# Designing a minibinder against an HPt domain

HPt domains are small helical proteins that relay phosphate groups in bacterial signalling. The target here is the HPt (histidine-containing phosphotransfer) domain-containing protein from *Glaciimonas*, and the binder is a 68-residue minibinder built from three helices.

Target sequence: MNQANSYIYIDPLVLFNATGGDIESFRSLSHTFLEIAPPMFERLKTAILVGDAKLIGREIHSFRGTTALVGAIQLTSSLVELEQLVQDQGVSYLAQHIGKLWLLFCLVTQEVKDSIMYFQGDLG

Starting binder sequence: MRYTDRELIRALRRLRRAIRRAPSGREYRRIIRRLERMIRNPDLSEFQKALVANLLQEAIRKLEAEAA

Modelled complex:
């Protein structure tokens, strides 16, 4: 599968340009994303299941700042829409969205992993 | 407040450009102090702080190389 210019769920150029085009920094930060983003998703999921509107807002804000930097426009937009849904309908309707968020997050995570291997190049 | 993602990236790009022009040791230390303040900003996410720290490490390495 061609992965150089066919990323659907991330834009690796966002992070790459943020590092000033430094491949080692891009790889290191991409690994950091893979380490810190799953716990952030779990915290948001927990906040939704508990129904704590303030905690949900804090976790959405933090997670958006993280997903935007890997260029995950669809996931980031879904988080913005979730925040709006809390305002419009309260916290009771959020749990039914967890599965779709999880799927999108898994796709984002998979593409971040792919981008590390593509930019590494040497071992593949 | 805080940074939008675009504002953070723009700020880091400007600071990176300044570091790569090999400024004086005084200028390196000024940039380092600014980056250290950014890392302490509670409005930045953990990943945004990692991005700032990456540039901070570059600035420190360059300052140390000039002191050698």
């Amino acid at each position: 599968m061609n992965q150089a210019n066919s990323y659907i769920y991330i834009d690796p150029l966002v992070l790459f340009n943020a590092t000033g085009g430094d491949i080692e920094s891009f790889r290191s930060l991409s690994h950091t994303f893979l380490e810190i983003a799953p716990p952030m998703f779990e915290r948001l999921k927990t906040a939704i299941l508990v129904g704590d509107a303030k905690l949900i807002g804090r976790e959405i804000h933090s997670f958006r700042g993280t997903t935007a930097l890997v260029g995950a426009i669809q996931l980031t937009s879904s988080l913005v829409e979730l925040e709006q849904l809390v305002q419009d309908q309260g916290v009771s309707y959020l749990a039914q969205h967890i599965g779709k968020l999880w799927l999108l997050f898994c796709l984002v995570t998979q593409e971040v992993k792919d981008s590390i291997m593509y930019f590494q190049g040497d071992l593949g | 407040m805080r940074y939008t993602d675009r504002e953070l990236i723009r700020a880091l790009r400007r600071l990176r450009r300044a570091i790569r022009r090999a400024p004086s040791g005084r200028e390196y230390r000024r940039i380092i102090r600014r980056l250290e303040r950014m890392i302490r900003n509670p409005d930045l996410s953990e990943f945004q702080k990692a991005l700032v720290a990456n540039l901070l490490q570059e600035a420190i390495r360059k300052l140390e190389a000039e002191a050698a």

The structures are computed models, and every verdict on binding is a prediction derived from how the modelled interface scores, not a measurement.

## The site and the starting interface

The target offers a mostly greasy helical surface, including Leu15, Ala18, Leu29, Phe33, Ile36 and Leu69. Beside it lies a more polar edge with Thr19, Gly20, Asp22 and Ser25.

The binder meets this surface with helices 1 and 3. Its Phe47 sits among the target's Leu15, Leu29, Thr32, Phe33, Ile36 and Leu69, while Ile9 and Leu51 rest against Ala18 and Leu69. Around them, the side chain of Arg16 hydrogen-bonds to the backbone of Ala18 and Thr19, Asn54 hydrogen-bonds to Ser25, and Ser45 to Thr66. Asp5 lies against Ala68.

Each candidate below changes the working design, meaning the best one so far.

## Helix 3 near Ile36, helix 1 near Asn17

The first candidate combined E46I and A50S, both in helix 3. It was predicted to be severely damaging, so the working design stayed as it was. Glu46 had only grazed the target's Ile36, and Ala50 had only light contact with Leu29 and Thr32. The modelled complex no longer settled into a dependable arrangement, and those slight contacts don't explain so large a loss.

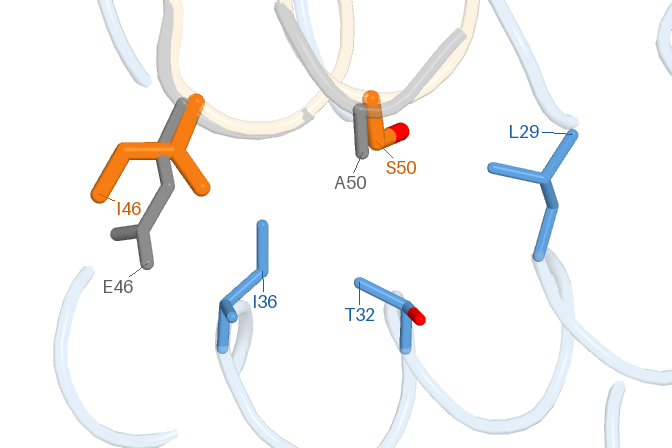
E46I and A50S near the target's Leu29, Thr32 and Ile36, laid onto the earlier pose, with old side chains gray, new ones orange and target residues blue. Here and below, any dashes link polar atoms that lie close in one sampled model; the text counts only contacts that most of the models share.

The next candidate paired R13P, in the middle of helix 1, with A50S again. This too was predicted to be severely damaging, and it was set aside. Arg13 had come only marginally close to the target's Asn17, so lost contact is an unlikely cause. Proline disrupts the hydrogen bonding inside a helix, which may have disturbed helix 1, though A50S was present in both candidates.

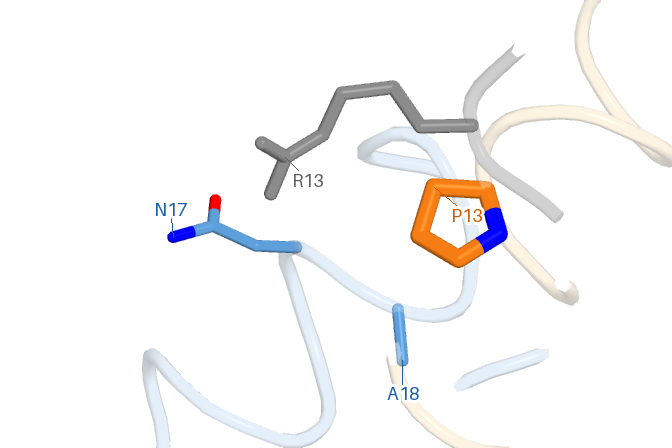
R13P in helix 1, with the target's Asn17 and Ala18.

## The Gly65 end of helix 1

D5N and R6P came together near the start of helix 1. The pair was predicted to be advantageous and became the new working design. Asp5 had rested against Ala68. In its place, the side chain of Asn5 hydrogen-bonded to the backbone of the target's Gly65 and packed against Leu69. Position 6 had no lasting contact with the target before or after. Elsewhere, Arg2 gained a hydrogen bond to His61, while Ser45 lost its contacts with Ser62 and Thr66, and Ile9 its packing on Leu69. A neutral amide probably suits this exposed backbone better than a negative charge, but the pair doesn't separate that from any effect of Pro6.

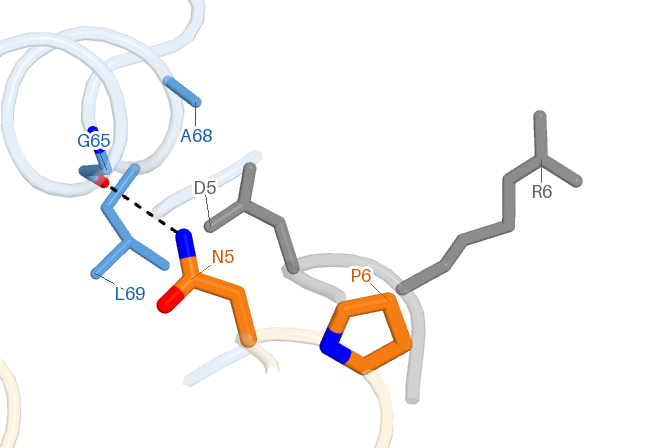
D5N and R6P beside the target's Gly65, Ala68 and Leu69.

## The Ala18–Gly20 corner

R16K, in helix 1, was tried with E46Q, in helix 3. The prediction was severely damaging, and neither edit was kept. Arg16 had been hydrogen-bonding to the backbone of Ala18 and packing on Thr19 and Gly20, while Glu46 now lay against Ile36. No reliable placement emerged for the new pair. Lysine keeps the positive charge but has fewer hydrogen-bonding groups than arginine, which may matter here, although E46Q could share the blame.

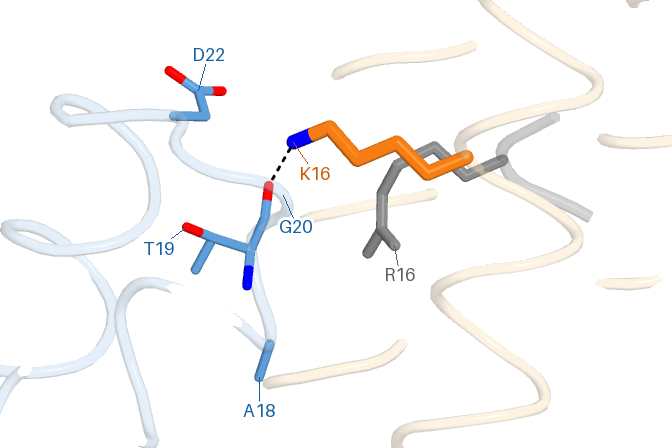
R16K at the target's Ala18, Thr19, Gly20 and Asp22.

I9V was tested alone, and it was predicted to be damaging, so Ile9 stayed. Both side chains packed on the target's Ala18. Valine is one carbon smaller and may fill the space less well, but the contacts themselves show no difference that would account for the drop.

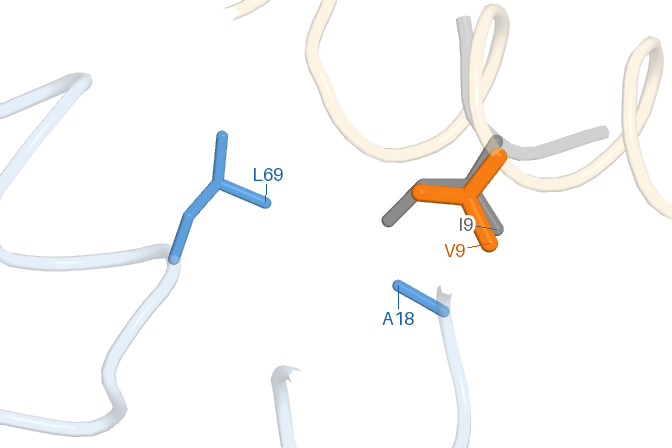
I9V facing the target's Ala18 and Leu69.

## The greasy center

Two central positions changed together in the next candidate, I9R and L51Y. It was predicted to be severely damaging and was dropped. Ile9 had packed on Ala18 and Leu51 on Leu69, both through plain hydrocarbon side chains. With the edits, the model lost its firm placement on the target. Larger, more polar side chains are probably a poor match for this spot, though the two edits can't be told apart.

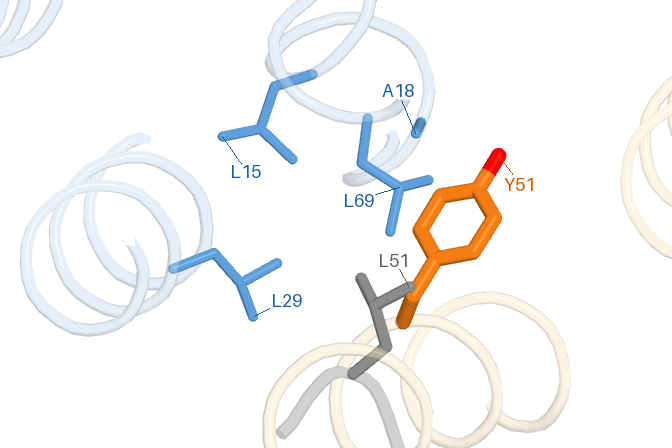
L51Y among the target's Leu15, Ala18, Leu29 and Leu69.

R2Y, in the loop before helix 1, came with F47H, in helix 3. This candidate was also predicted to be severely damaging, and the working design was unchanged. Arg2 had hydrogen-bonded to His61, and Phe47 had touched seven target residues, from Leu15 and Leu29 to Phe33 and Leu69. Neither set of contacts could be traced with confidence afterward. Histidine's ring is more polar than phenylalanine's, a likely handicap in such greasy surroundings, but the loss of Arg2 may have contributed.

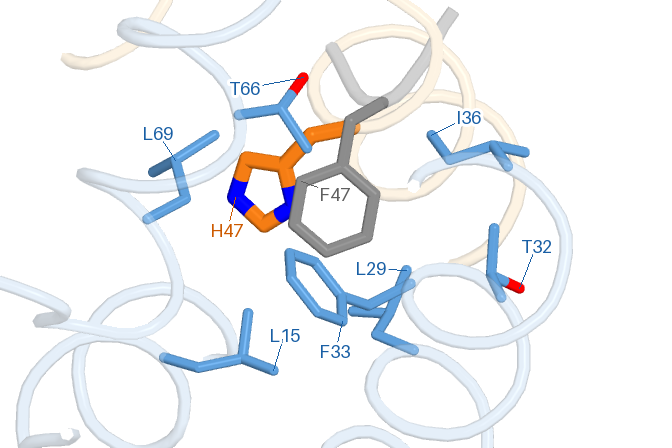
F47H, laid onto the earlier pose, among the target's Leu15, Leu29, Thr32, Phe33, Ile36, Thr66 and Leu69.

## Both ends of the interface

N5D restored the original residue at position 5, alongside R26P in helix 2. The combination was predicted to be damaging, and Asn5 and Arg26 were retained. Asp5 lost the hydrogen bond to the backbone of Gly65 and the packing on Leu69, leaving only a glancing approach to Ala68. Phe47 and Leu51 picked up extra packing on Val70 and Ala18, evidently not enough to compensate. Position 26 had no lasting target contact either way. The result fits a preference for the neutral amide at position 5, without excluding harm from the proline.

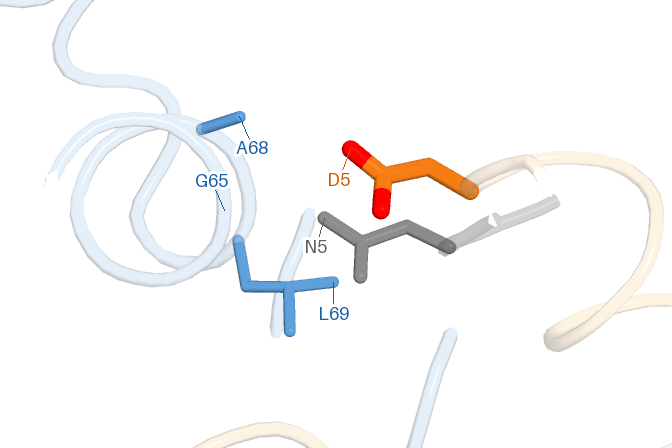
N5D with the target's Gly65, Ala68 and Leu69.

The following candidate joined R2E to A50N. Its effect was predicted to be severely damaging, and it went no further. Arg2 had been hydrogen-bonded to His61, and Ala50 sat close to Leu29 and Thr32 with little real packing. The modelled interface became unreliable. Asparagine is bulkier than alanine and may crowd that close approach, though the charge reversal at position 2 is an equally open explanation.

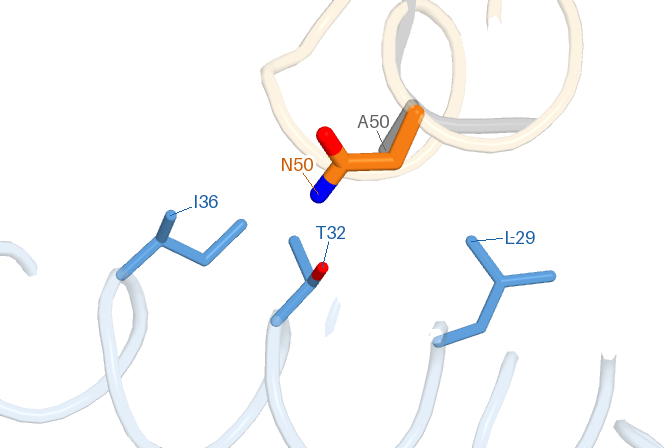
A50N near the target's Leu29, Thr32 and Ile36, laid onto the earlier pose.

## Helix 3 against Leu29, Thr32 and Ile36

E46R and A50I returned to the same face of helix 3. Together they were predicted to be severely damaging, and both were discarded. Glu46 had packed on the target's Ile36, with Ala50 lightly placed by Leu29 and Thr32. No trustworthy pose replaced that arrangement. Both new side chains are larger than the old ones, so crowding is a plausible cause, but not one the model can confirm.

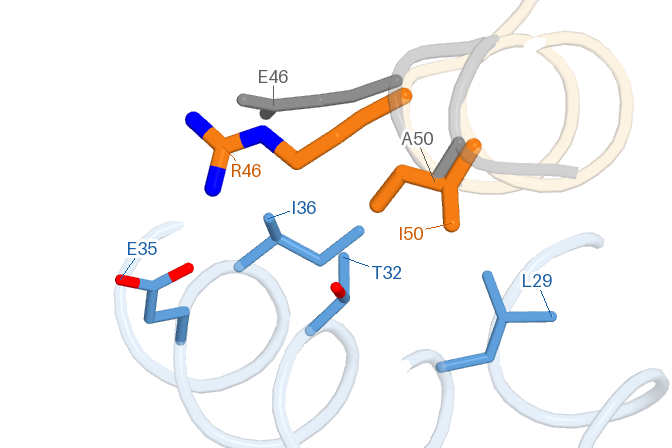
A50I and E46R near the target's Leu29, Thr32, Glu35 and Ile36, laid onto the earlier pose.

## Position 5 and the Leu69 contact

N5Y, in helix 1, accompanied L51M, in helix 3. The pair was predicted to be severely damaging, leaving the working design in place. Asn5 had supplied the hydrogen bond to the backbone of Gly65, and both original side chains had packed on Leu69. The new complex had no dependable geometry. Tyrosine is much larger than asparagine and lacks its amide, which may be the problem, but L51M was never tested separately.

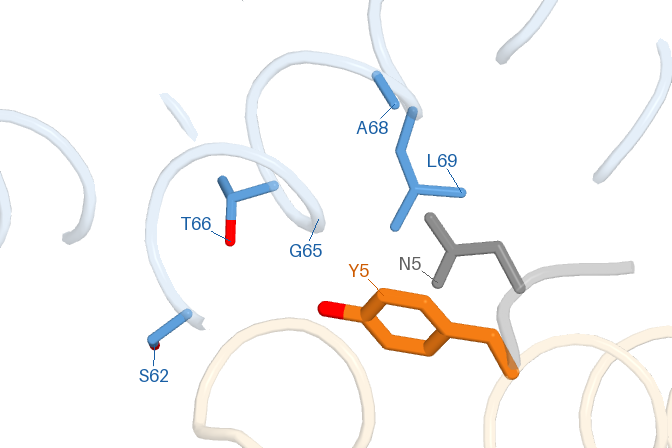
N5Y beside the target's Ser62, Gly65, Thr66, Ala68 and Leu69.

Next came E46A with L51N, both in helix 3. The outcome was predicted to be severely damaging, and the edits were rejected. Glu46 had lain against Ile36, and Leu51 against Leu69. Alanine has little side chain left to reach Ile36, and asparagine is polar where leucine was greasy. Weaker packing is therefore a reasonable inference, though the uncertain model can't show which edit mattered more.

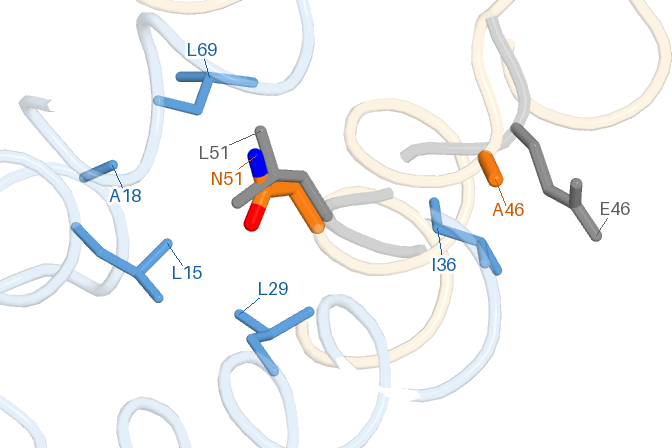
L51N and E46A around the target's Leu15, Ala18, Leu29, Ile36 and Leu69, laid onto the earlier pose.

## The acidic edge at Asp22

E58K was a single edit farther along helix 3. It was predicted to be advantageous, and Lys58 was carried forward. Glu58 had made no lasting contact with the target, whereas Lys58 formed a salt bridge with the target's Asp22. The likely reason is simple charge pairing: a positive side chain now faces a negative one, where two negative charges had been neighbors.

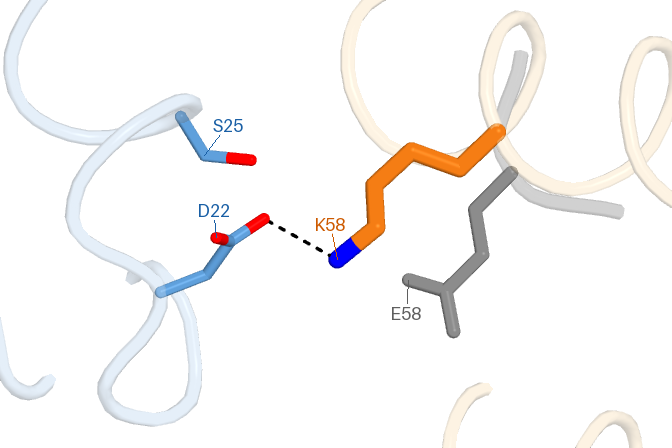
E58K close to the target's Asp22 and Ser25.

## Helix 3 once more, and the Gly20 side

E46L and A50P formed the next candidate. It was predicted to be severely damaging, and Glu46 and Ala50 remained. The packing of Glu46 on Ile36 and the light approach of Ala50 to Leu29 and Thr32 gave way to a pose that couldn't be trusted. A proline inside helix 3 may well have disturbed the helix, but E46L can't be cleared.

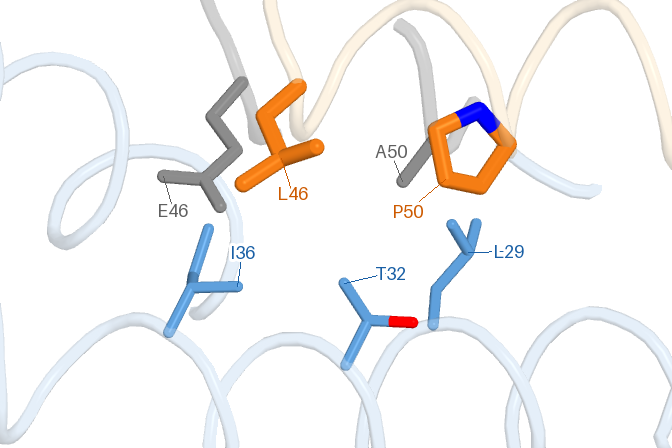
E46L and A50P by the target's Leu29, Thr32 and Ile36.

I9V then reappeared, this time with R13D, also in helix 1. The pair was predicted to be advantageous and became the working design. Val9 packed on Ala18, just as Ile9 had. Arg13 had made no lasting contact, and Asp13 only skimmed Gly20. I9V had looked damaging alone, before Lys58 was present, so R13D or the changed background may have offset it. The contacts don't settle the matter.

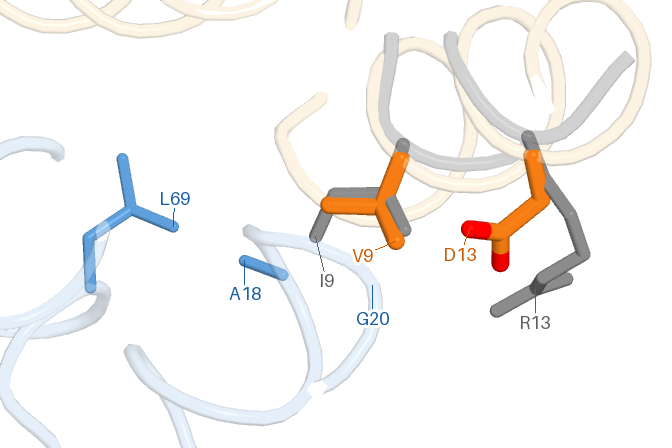
I9V and R13D near the target's Ala18 and Gly20, with Leu69 also shown.

## Beyond the contact surface

D43Y, in the loop before helix 3, was combined with K62A, near the end of that helix. The change was predicted to be tolerated, with no meaningful gain or loss, so the working design was left alone. None of the four side chains, old or new, had a lasting contact with the target, which probably explains the flat result.

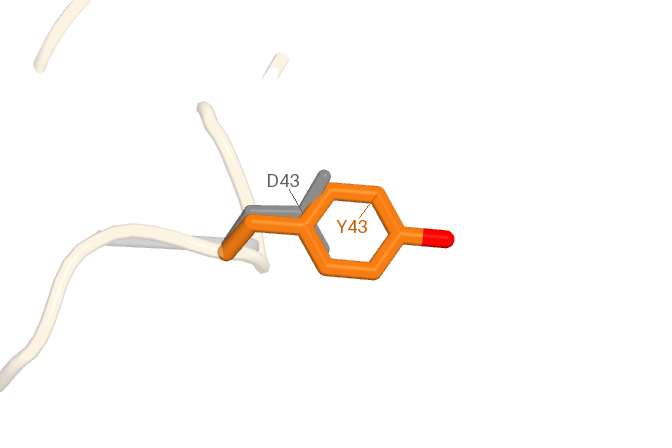
D43Y in the binder's loop, with no target residue close enough to be drawn.

## The final design

The best design was therefore the one carrying D5N, R6P, I9V, R13D and E58K. Taken together, these edits were predicted to be strongly advantageous over the start, with a confidently modelled interface.

Final binder sequence: MRYTNPELVRALDRLRRAIRRAPSGREYRRIIRRLERMIRNPDLSEFQKALVANLLQKAIRKLEAEAA

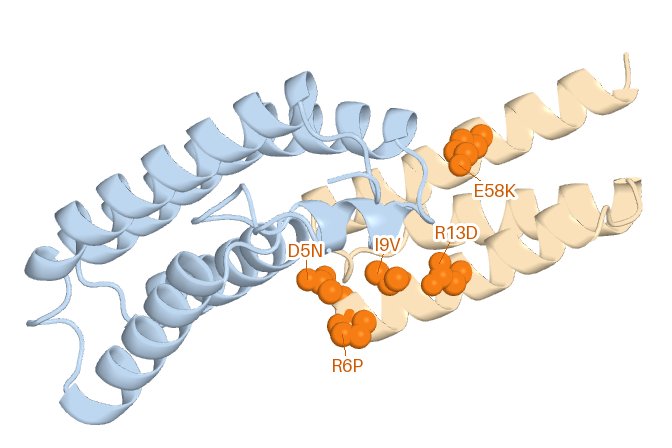
The whole final complex, with the target pale blue, the binder pale orange, and the side chains that differ from the start as orange spheres.

## What this target wants from a binder

The predictions favor a greasy core with well-placed polar contacts around it. Phe47 carries the most contacts, and an aromatic, nonpolar side chain suits its surroundings; histidine fared badly there, though only alongside another edit. Positions 9 and 51 favor compact aliphatic side chains against Ala18 and Leu69. Valine at 9 did well only in its second setting, and every replacement of Leu51 failed in company.

At the edges, position 5 favors a neutral amide that can reach the backbone of Gly65, and position 16 appears to favor arginine for the backbone around Ala18 and Thr19. The clearest single lesson is at position 58, where a positive charge pairs with Asp22.

Glu46 and Ala50 are best left alone: every candidate that changed either one lost heavily, although none tested one of them by itself. Prolines in the middle of helix 1 or inside helix 3 are also best avoided, while one near the start of helix 1 was accepted. Positions without target contact, such as 43 and 62, seem to offer freedom but little predicted gain.